# Mutating an antibody Fv against a DUF4180 domain-containing protein

The target is a DUF4180 domain-containing protein from Enterobacterales, possibly a single domain of it: MSYAVQQIHDLCLVVFAEAGPMLKDENDVSLFIAPAFEHEAGMIALPVNRLDATFFQLRSGIAGAVLQKFINYRLRVALLGDITPWLAKSNALQDFVREANRGEQVWFLPSLAELEQRLSA

The starting Fv, numbered sequentially along each chain, is: VH: QVQLQQPGAELVKPGASVKLSCKASGYTFTDYNIHWVKQRPGRGLEWIGRIDVEFDFIAYNEKFKSKATLQVDKPSSTAYMQLSSLTSEDSAVYYCARADVSGKISFDYWGQGTTLTVSS VL: QAVVTQESALTTSPGETVTLTCRSSTGAITDGSYVNWVQEKPDHLFTGLIGGTSNRIPGVPARFSGSLIGDKAALTITGGQTEDEAIYFCALKLGKRSVFGGGTKLTVL

Folding the sequences together gives this model.
Amino acid sequence: MSYAVQQIHDLCLVVFAEAGPMLKDENDVSLFIAPAFEHEAGMIALPVNRLDATFFQLRSGIAGAVLQKFINYRLRVALLGDITPWLAKSNALQDFVREANRGEQVWFLPSLAELEQRLSA
Amino acid sequence: QVQLQQPGAELVKPGASVKLSCKASGYTFTDYNIHWVKQRPGRGLEWIGRIDVEFDFIAYNEKFKSKATLQVDKPSSTAYMQLSSLTSEDSAVYYCARADVSGKISFDYWGQGTTLTVSS
Amino acid sequence: QAVVTQESALTTSPGETVTLTCRSSTGAITDGSYVNWVQEKPDHLFTGLIGGTSNRIPGVPARFSGSLIGDKAALTITGGQTEDEAIYFCALKLGKRSVFGGGTKLTVL
């Protein structure tokens, strides 16, 4: 699985490539935690095209289960890309994304450049 | 109530291998890590390593990388540490201890320890 | 190789407040060092007291508290009792490793 490691201030960040295995549910989480464990990262950045569509269907419970695993390992998560199609279909998802972006644990951002700017402020 | 159950003693010959067990109960085994710790008289505590039960992420103290092998068996809620090529320097009390998966809350519950005697 | 240093021995009396300290050779101890405190009583009886600098493990008496003081970690026993006579270890997470201090023998007279 391809990824890059970056250091921004005191934060070690693992950035996953757009190509690679899907994160379908909490059983796939180890593929993304393993590089963070190896590099002692505090955050991962994951392109949204690596997520199955059920992640964005909140009633599936997939987002909750996946994100809770990352929270338990004290890994911050940035989900990178355009999620407008899913937001248009779900007020619950809009609320979830808005609340997540107000915190520090899970961010939904358009791009790596936006993430880098947010971490550098 | 969280319990980590270890055999009280093991007697082995130099050059042999031994597999020490740590049976967990009273919590969800896969939600936590297991540490292994060595204690010799007058030498304090030495951290050997830790294993993430769910995903098998393992970290070793460099001193023990060629000596110890950590494993888990999820169905039996048991962690194992195998020690190889035993010498008298390996005679000690060995503990397992629990930690959360991040490591922030570590060594919260301990086994009673296994006294390993390597007798020539 | 990181060295974690604790006082070798301290003496206190019932009802007194005592503070044990834990210092790292690699620099200041922070909340990211994941300081944990452990008590050893006779017959190799180990129990966790404090994790994550200041979080008391369930069942641990309120007289035990953890903090950071300057560049050190501290375990404070407020109103010490005779059963608190024990050896106390701190442990730090340094990278992927955990490192124990040498232990402090606390005597309660």

All structures and changes in binding described here come from computation, not from measurement.

## CDR-H2, CDR-H3 and CDR-L3 around target Y73 and F37

The first step combines heavy-chain D to F at position 52 with E to Q at position 54, and the variant ranks far worse than the start. In the starting design, D52 hydrogen-bonds to target Y73 and lies against it, while E54 forms a salt bridge with target K69. Phenylalanine cannot make that hydrogen bond, and glutamine lacks the charge. The variant has no reliable pose, and either mutation could be responsible.

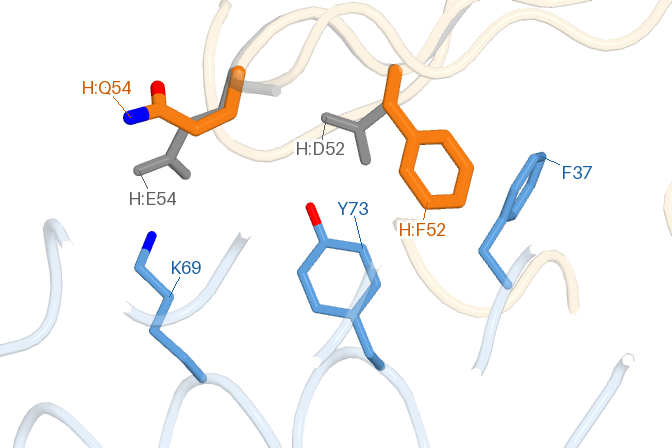
Heavy-chain D to F at position 52 and E to Q at position 54 are overlaid on the earlier pose, with old side chains gray, new ones orange and target F37, K69 and Y73 blue. Dashes in these pictures mark polar contacts in a single prediction; the discussion ignores those that don't recur across predictions.

Heavy-chain V to W at position 101 ranks far worse than the starting design, which is still the current lead. V101, in CDR-H3, rests against target N72 and Y73. With tryptophan, the prediction settles on no dependable binding mode, which suggests that the large ring does not fit where valine does.

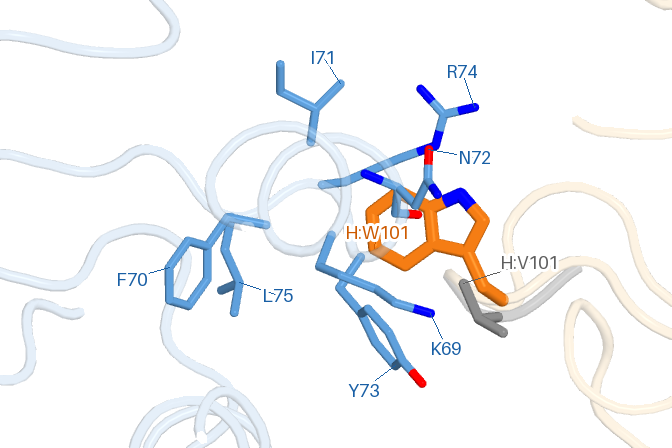
Heavy-chain V to W at position 101 is superimposed on the earlier pose beside target residues K69 through L75.

Pairing heavy-chain F to R at position 57 with light-chain G to L at position 95 also gives a far worse ranking. F57 covers target S30, I33, A34 and F37, a mostly nonpolar helical surface that offers arginine little. G95 only grazes target E40, but leucine adds bulk and restricts the CDR-L3 backbone. The variant cannot be placed with confidence, and the two effects cannot be separated.

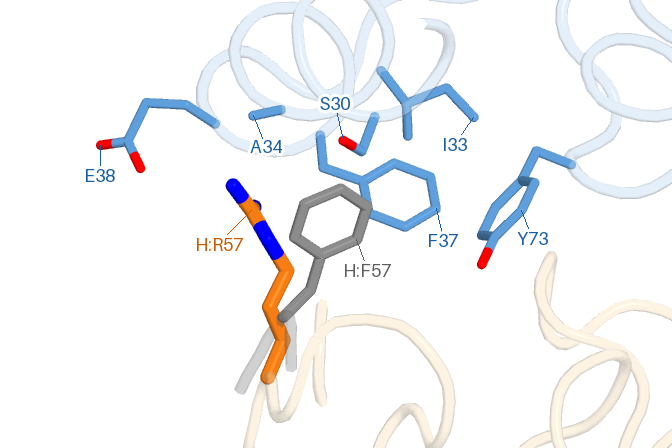
Heavy-chain F to R at position 57 is shown with target S30, I33, A34, F37, E38 and Y73.

The next step makes heavy-chain V to I at position 101 and light-chain G to N at position 95. It ranks far worse, and no trustworthy pose emerges. Isoleucine adds just one carbon beside target N72 and Y73, so either that space is very tight or CDR-L3 depends on its glycine, or both.

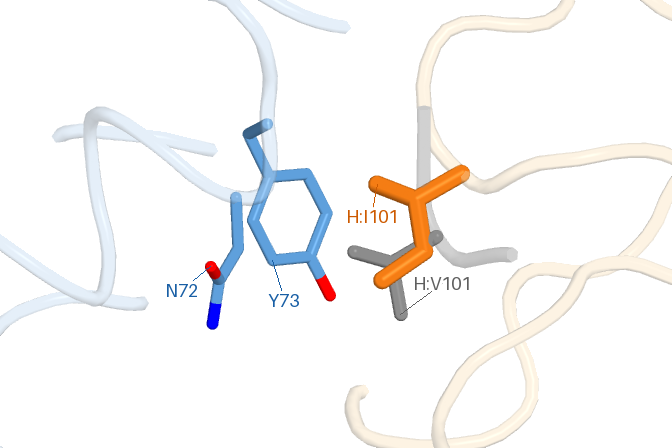
Heavy-chain V to I at position 101 appears next to target N72 and Y73.

## Charged residues facing target R74 and E40

Heavy-chain K to E at position 104 ranks better and becomes the current lead. K104 lies against target R74, putting two positive charges close together, whereas E104 forms a salt bridge with it. Heavy-chain S102 loses its hydrogen bond to R74, but exchanging repulsion for attraction apparently outweighs that loss.

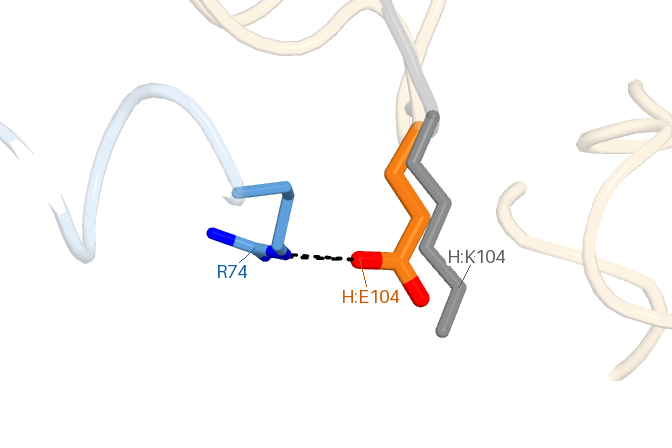
Heavy-chain K to E at position 104 is drawn with target R74.

With heavy-chain R to K at position 50 and A to K at position 59, the design ranks worse than the current lead. Both original residues only brush target F37, and both lysines pack against it. K59 also hydrogen-bonds to the F37 backbone and forms a salt bridge with target E40, which light-chain K93 now pairs with too. However, light-chain K96 loses its F37 contact and its backbone hydrogen bond to E40. Crowding lysines together may cost more than the new contacts return, and the pair is not kept.

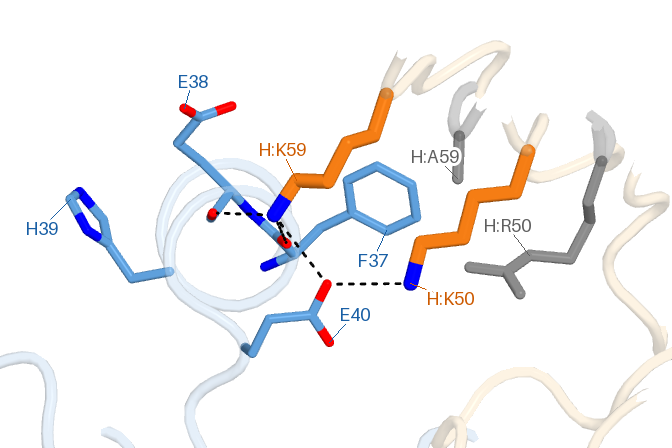
Heavy-chain R to K at position 50 and A to K at position 59 are shown with target F37, E38, H39 and E40.

## CDR-H2 along the target helices

Combining heavy-chain D to N at position 52 with F to R at position 57 ranks far worse and leaves the pose uncertain. Asparagine can still form hydrogen bonds but lacks the charge of D52, which faces target Y73. Arginine again replaces a ring that covers the nonpolar patch and, in the current lead, also reaches Y73. Both variants with R57 lose a reliable pose, though neither tests it alone.

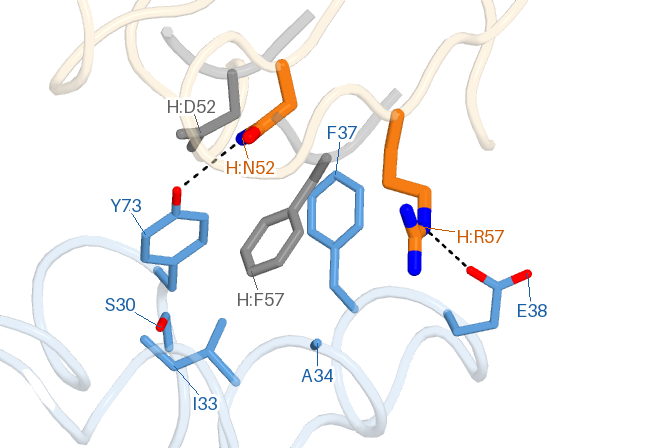
Heavy-chain D to N at position 52 and F to R at position 57 appear with target S30, I33, A34, F37, E38 and Y73.

A step joining heavy-chain F to L at position 57 with light-chain S to H at position 33 ranks better, and both mutations enter the current lead. Leucine keeps target A34 and F37 but gives up S30, I33 and Y73. Heavy-chain R50 now settles against F37, while light-chain K96 loses its backbone hydrogen bond to target E40. Light-chain position 33, in CDR-L1, has no lasting target contact before or after. A smaller nonpolar residue is thus tolerated at position 57, but the gain cannot be assigned to either mutation.

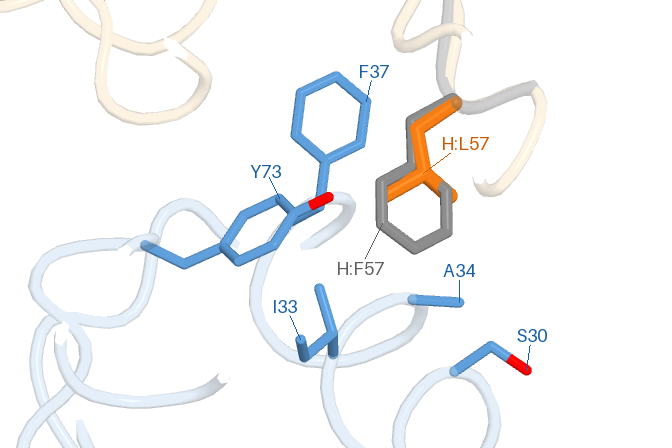
Heavy-chain F to L at position 57 is shown against target S30, I33, A34, F37 and Y73.

On its own, heavy-chain D to F at position 52 ranks far worse than the current lead, again without a dependable pose. The mutation is therefore damaging even with E54 intact. Together with the earlier asparagine variant, this is consistent with a need for a small, charged hydrogen-bond acceptor at target Y73.

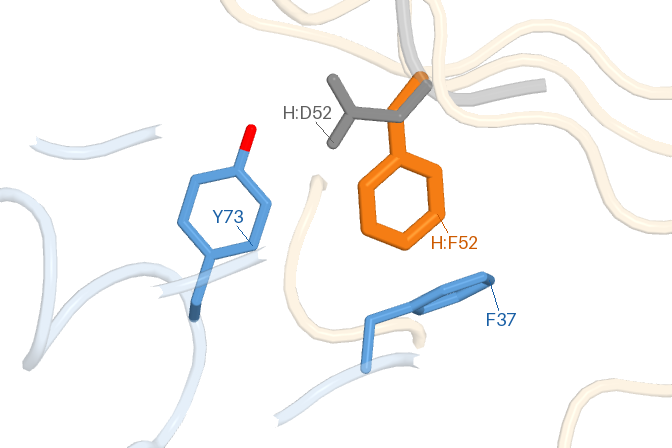
Heavy-chain D to F at position 52 is drawn beside target F37 and Y73.

## CDR-H3, CDR-L3 and CDR-H1

Heavy-chain V to I at position 101, this time with light-chain R to T at position 97, ranks far worse. V101 contacts target N72 and Y73, R97 has no consistent target contact, and the variant has no credible placement. A tight fit at position 101 would account for every variant tried there, but isoleucine is never tested alone.

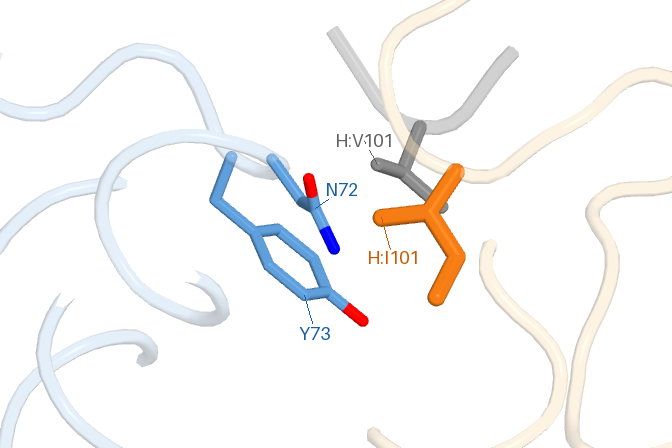
Heavy-chain V to I at position 101 is shown with target N72 and Y73.

The ranking is also far worse for light-chain R to P at position 97. Neither residue holds a contact with the target, yet the interface shifts. Neighboring K96 loses target F37 and its hydrogen bond to the backbone of target E38, and heavy-chain V101 leaves target N72. New contacts do not compensate: heavy-chain R50 forms a salt bridge with target E40, D52 meets target F37, and L57 meets target I33. R97 may help to shape CDR-L3, which could also bear on the threonine result.

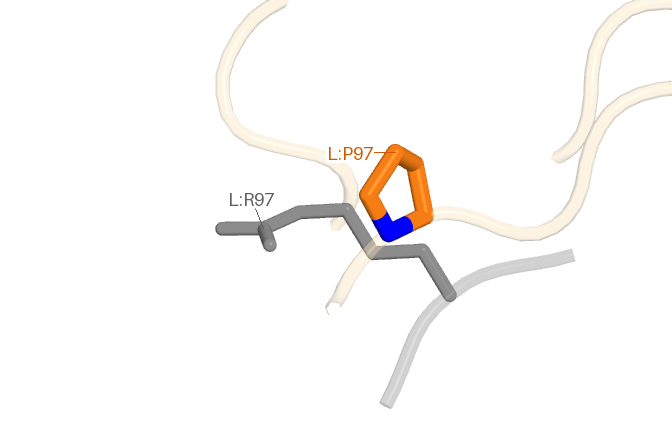
Light-chain R to P at position 97 is shown with the old binder overlaid on the new pose and no target residue near enough to draw.

Heavy-chain S to Q at position 102 ranks far worse than the current lead. Serine lies against both target Y73 and R74, while the longer glutamine retains only R74. Close approach to Y73 may require a very small side chain.

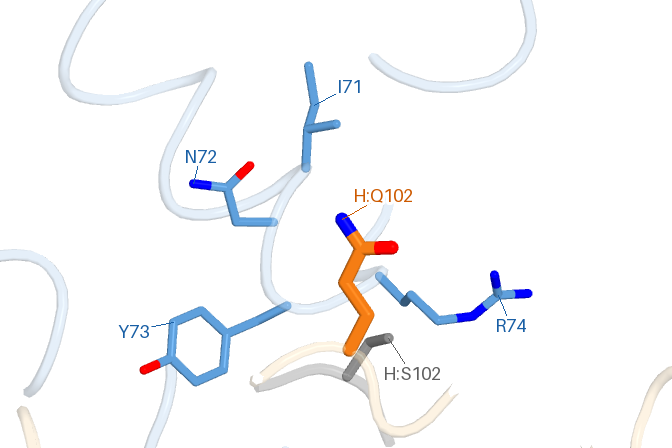
Heavy-chain S to Q at position 102 appears with target I71, N72, Y73 and R74.

Heavy-chain S to D at position 102 likewise ranks far worse. Aspartate gains a salt bridge with target R74 but, like glutamine, loses Y73, which points to that contact as the common cause. Heavy-chain E104 already pairs with R74, so another acid may add little.

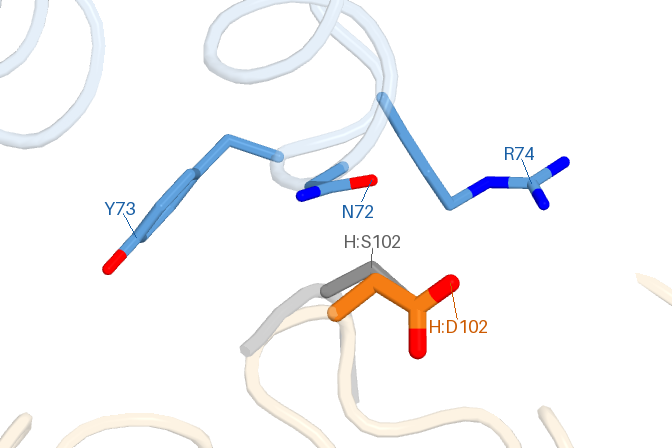
Heavy-chain S to D at position 102 is drawn with target N72, Y73 and R74.

Heavy-chain N to V at position 33 ranks better and is carried forward. Neither side chain at this CDR-H1 position touches the target steadily, so the contacts do not explain the gain. Valine might support the adjacent loops.

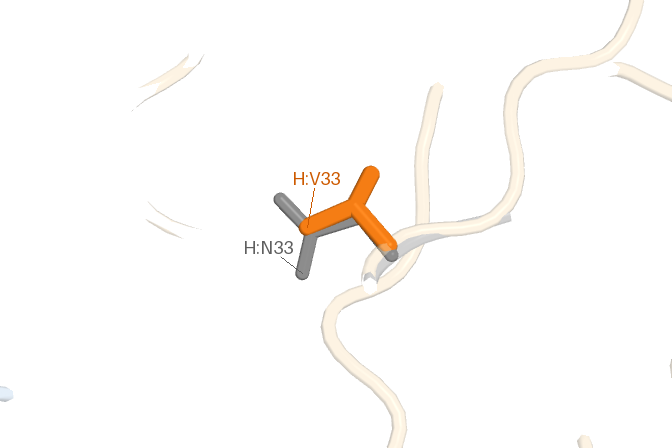
Heavy-chain N to V at position 33 is shown, with no target residue close enough to include.

## The resulting interface

The best design carries heavy-chain V33, L57 and E104 and light-chain H33. It ranks far better than the start, with a confidently predicted interface.

Its sequence is: VH: QVQLQQPGAELVKPGASVKLSCKASGYTFTDYVIHWVKQRPGRGLEWIGRIDVEFDLIAYNEKFKSKATLQVDKPSSTAYMQLSSLTSEDSAVYYCARADVSGEISFDYWGQGTTLTVSS VL: QAVVTQESALTTSPGETVTLTCRSSTGAITDGHYVNWVQEKPDHLFTGLIGGTSNRIPGVPARFSGSLIGDKAALTITGGQTEDEAIYFCALKLGKRSVFGGGTKLTVL

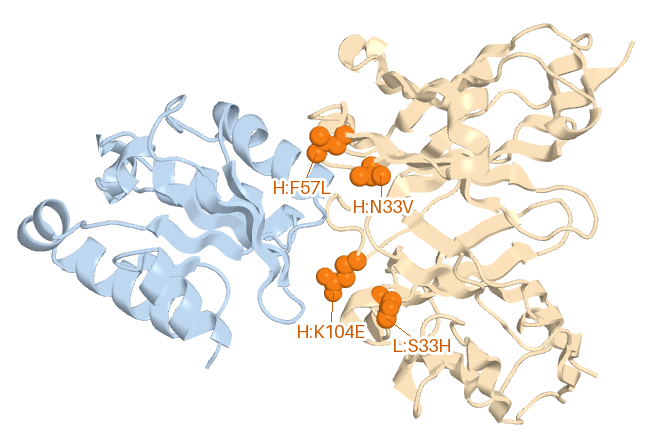
The whole final complex shows the target in pale blue, the binder in pale orange and side chains that differ from the start as orange spheres.

The predictions favor a binder that surrounds target Y73 with heavy-chain D52 as a hydrogen-bond partner, compact V101 and S102, and aromatic F55, which also reaches target V29 and S30. Acidic heavy-chain E104 suits target R74, and E54 pairs with target K69, although its contribution is not isolated. Target A34 and F37 accept a nonpolar side chain at heavy-chain position 57, with R50 alongside. Light-chain K96 spans target F37, the E38 backbone and E40.

The predictions argue against a positive charge facing R74, phenylalanine at heavy-chain position 52, larger residues at heavy-chain positions 101 and 102, and proline at light-chain position 97. On evidence from paired mutations only, they also disfavor heavy-chain R57, lysines at heavy-chain positions 50 and 59, and replacing light-chain G95. New salt bridges do not improve the ranking in the steps where existing packing on target Y73 or F37 is lost.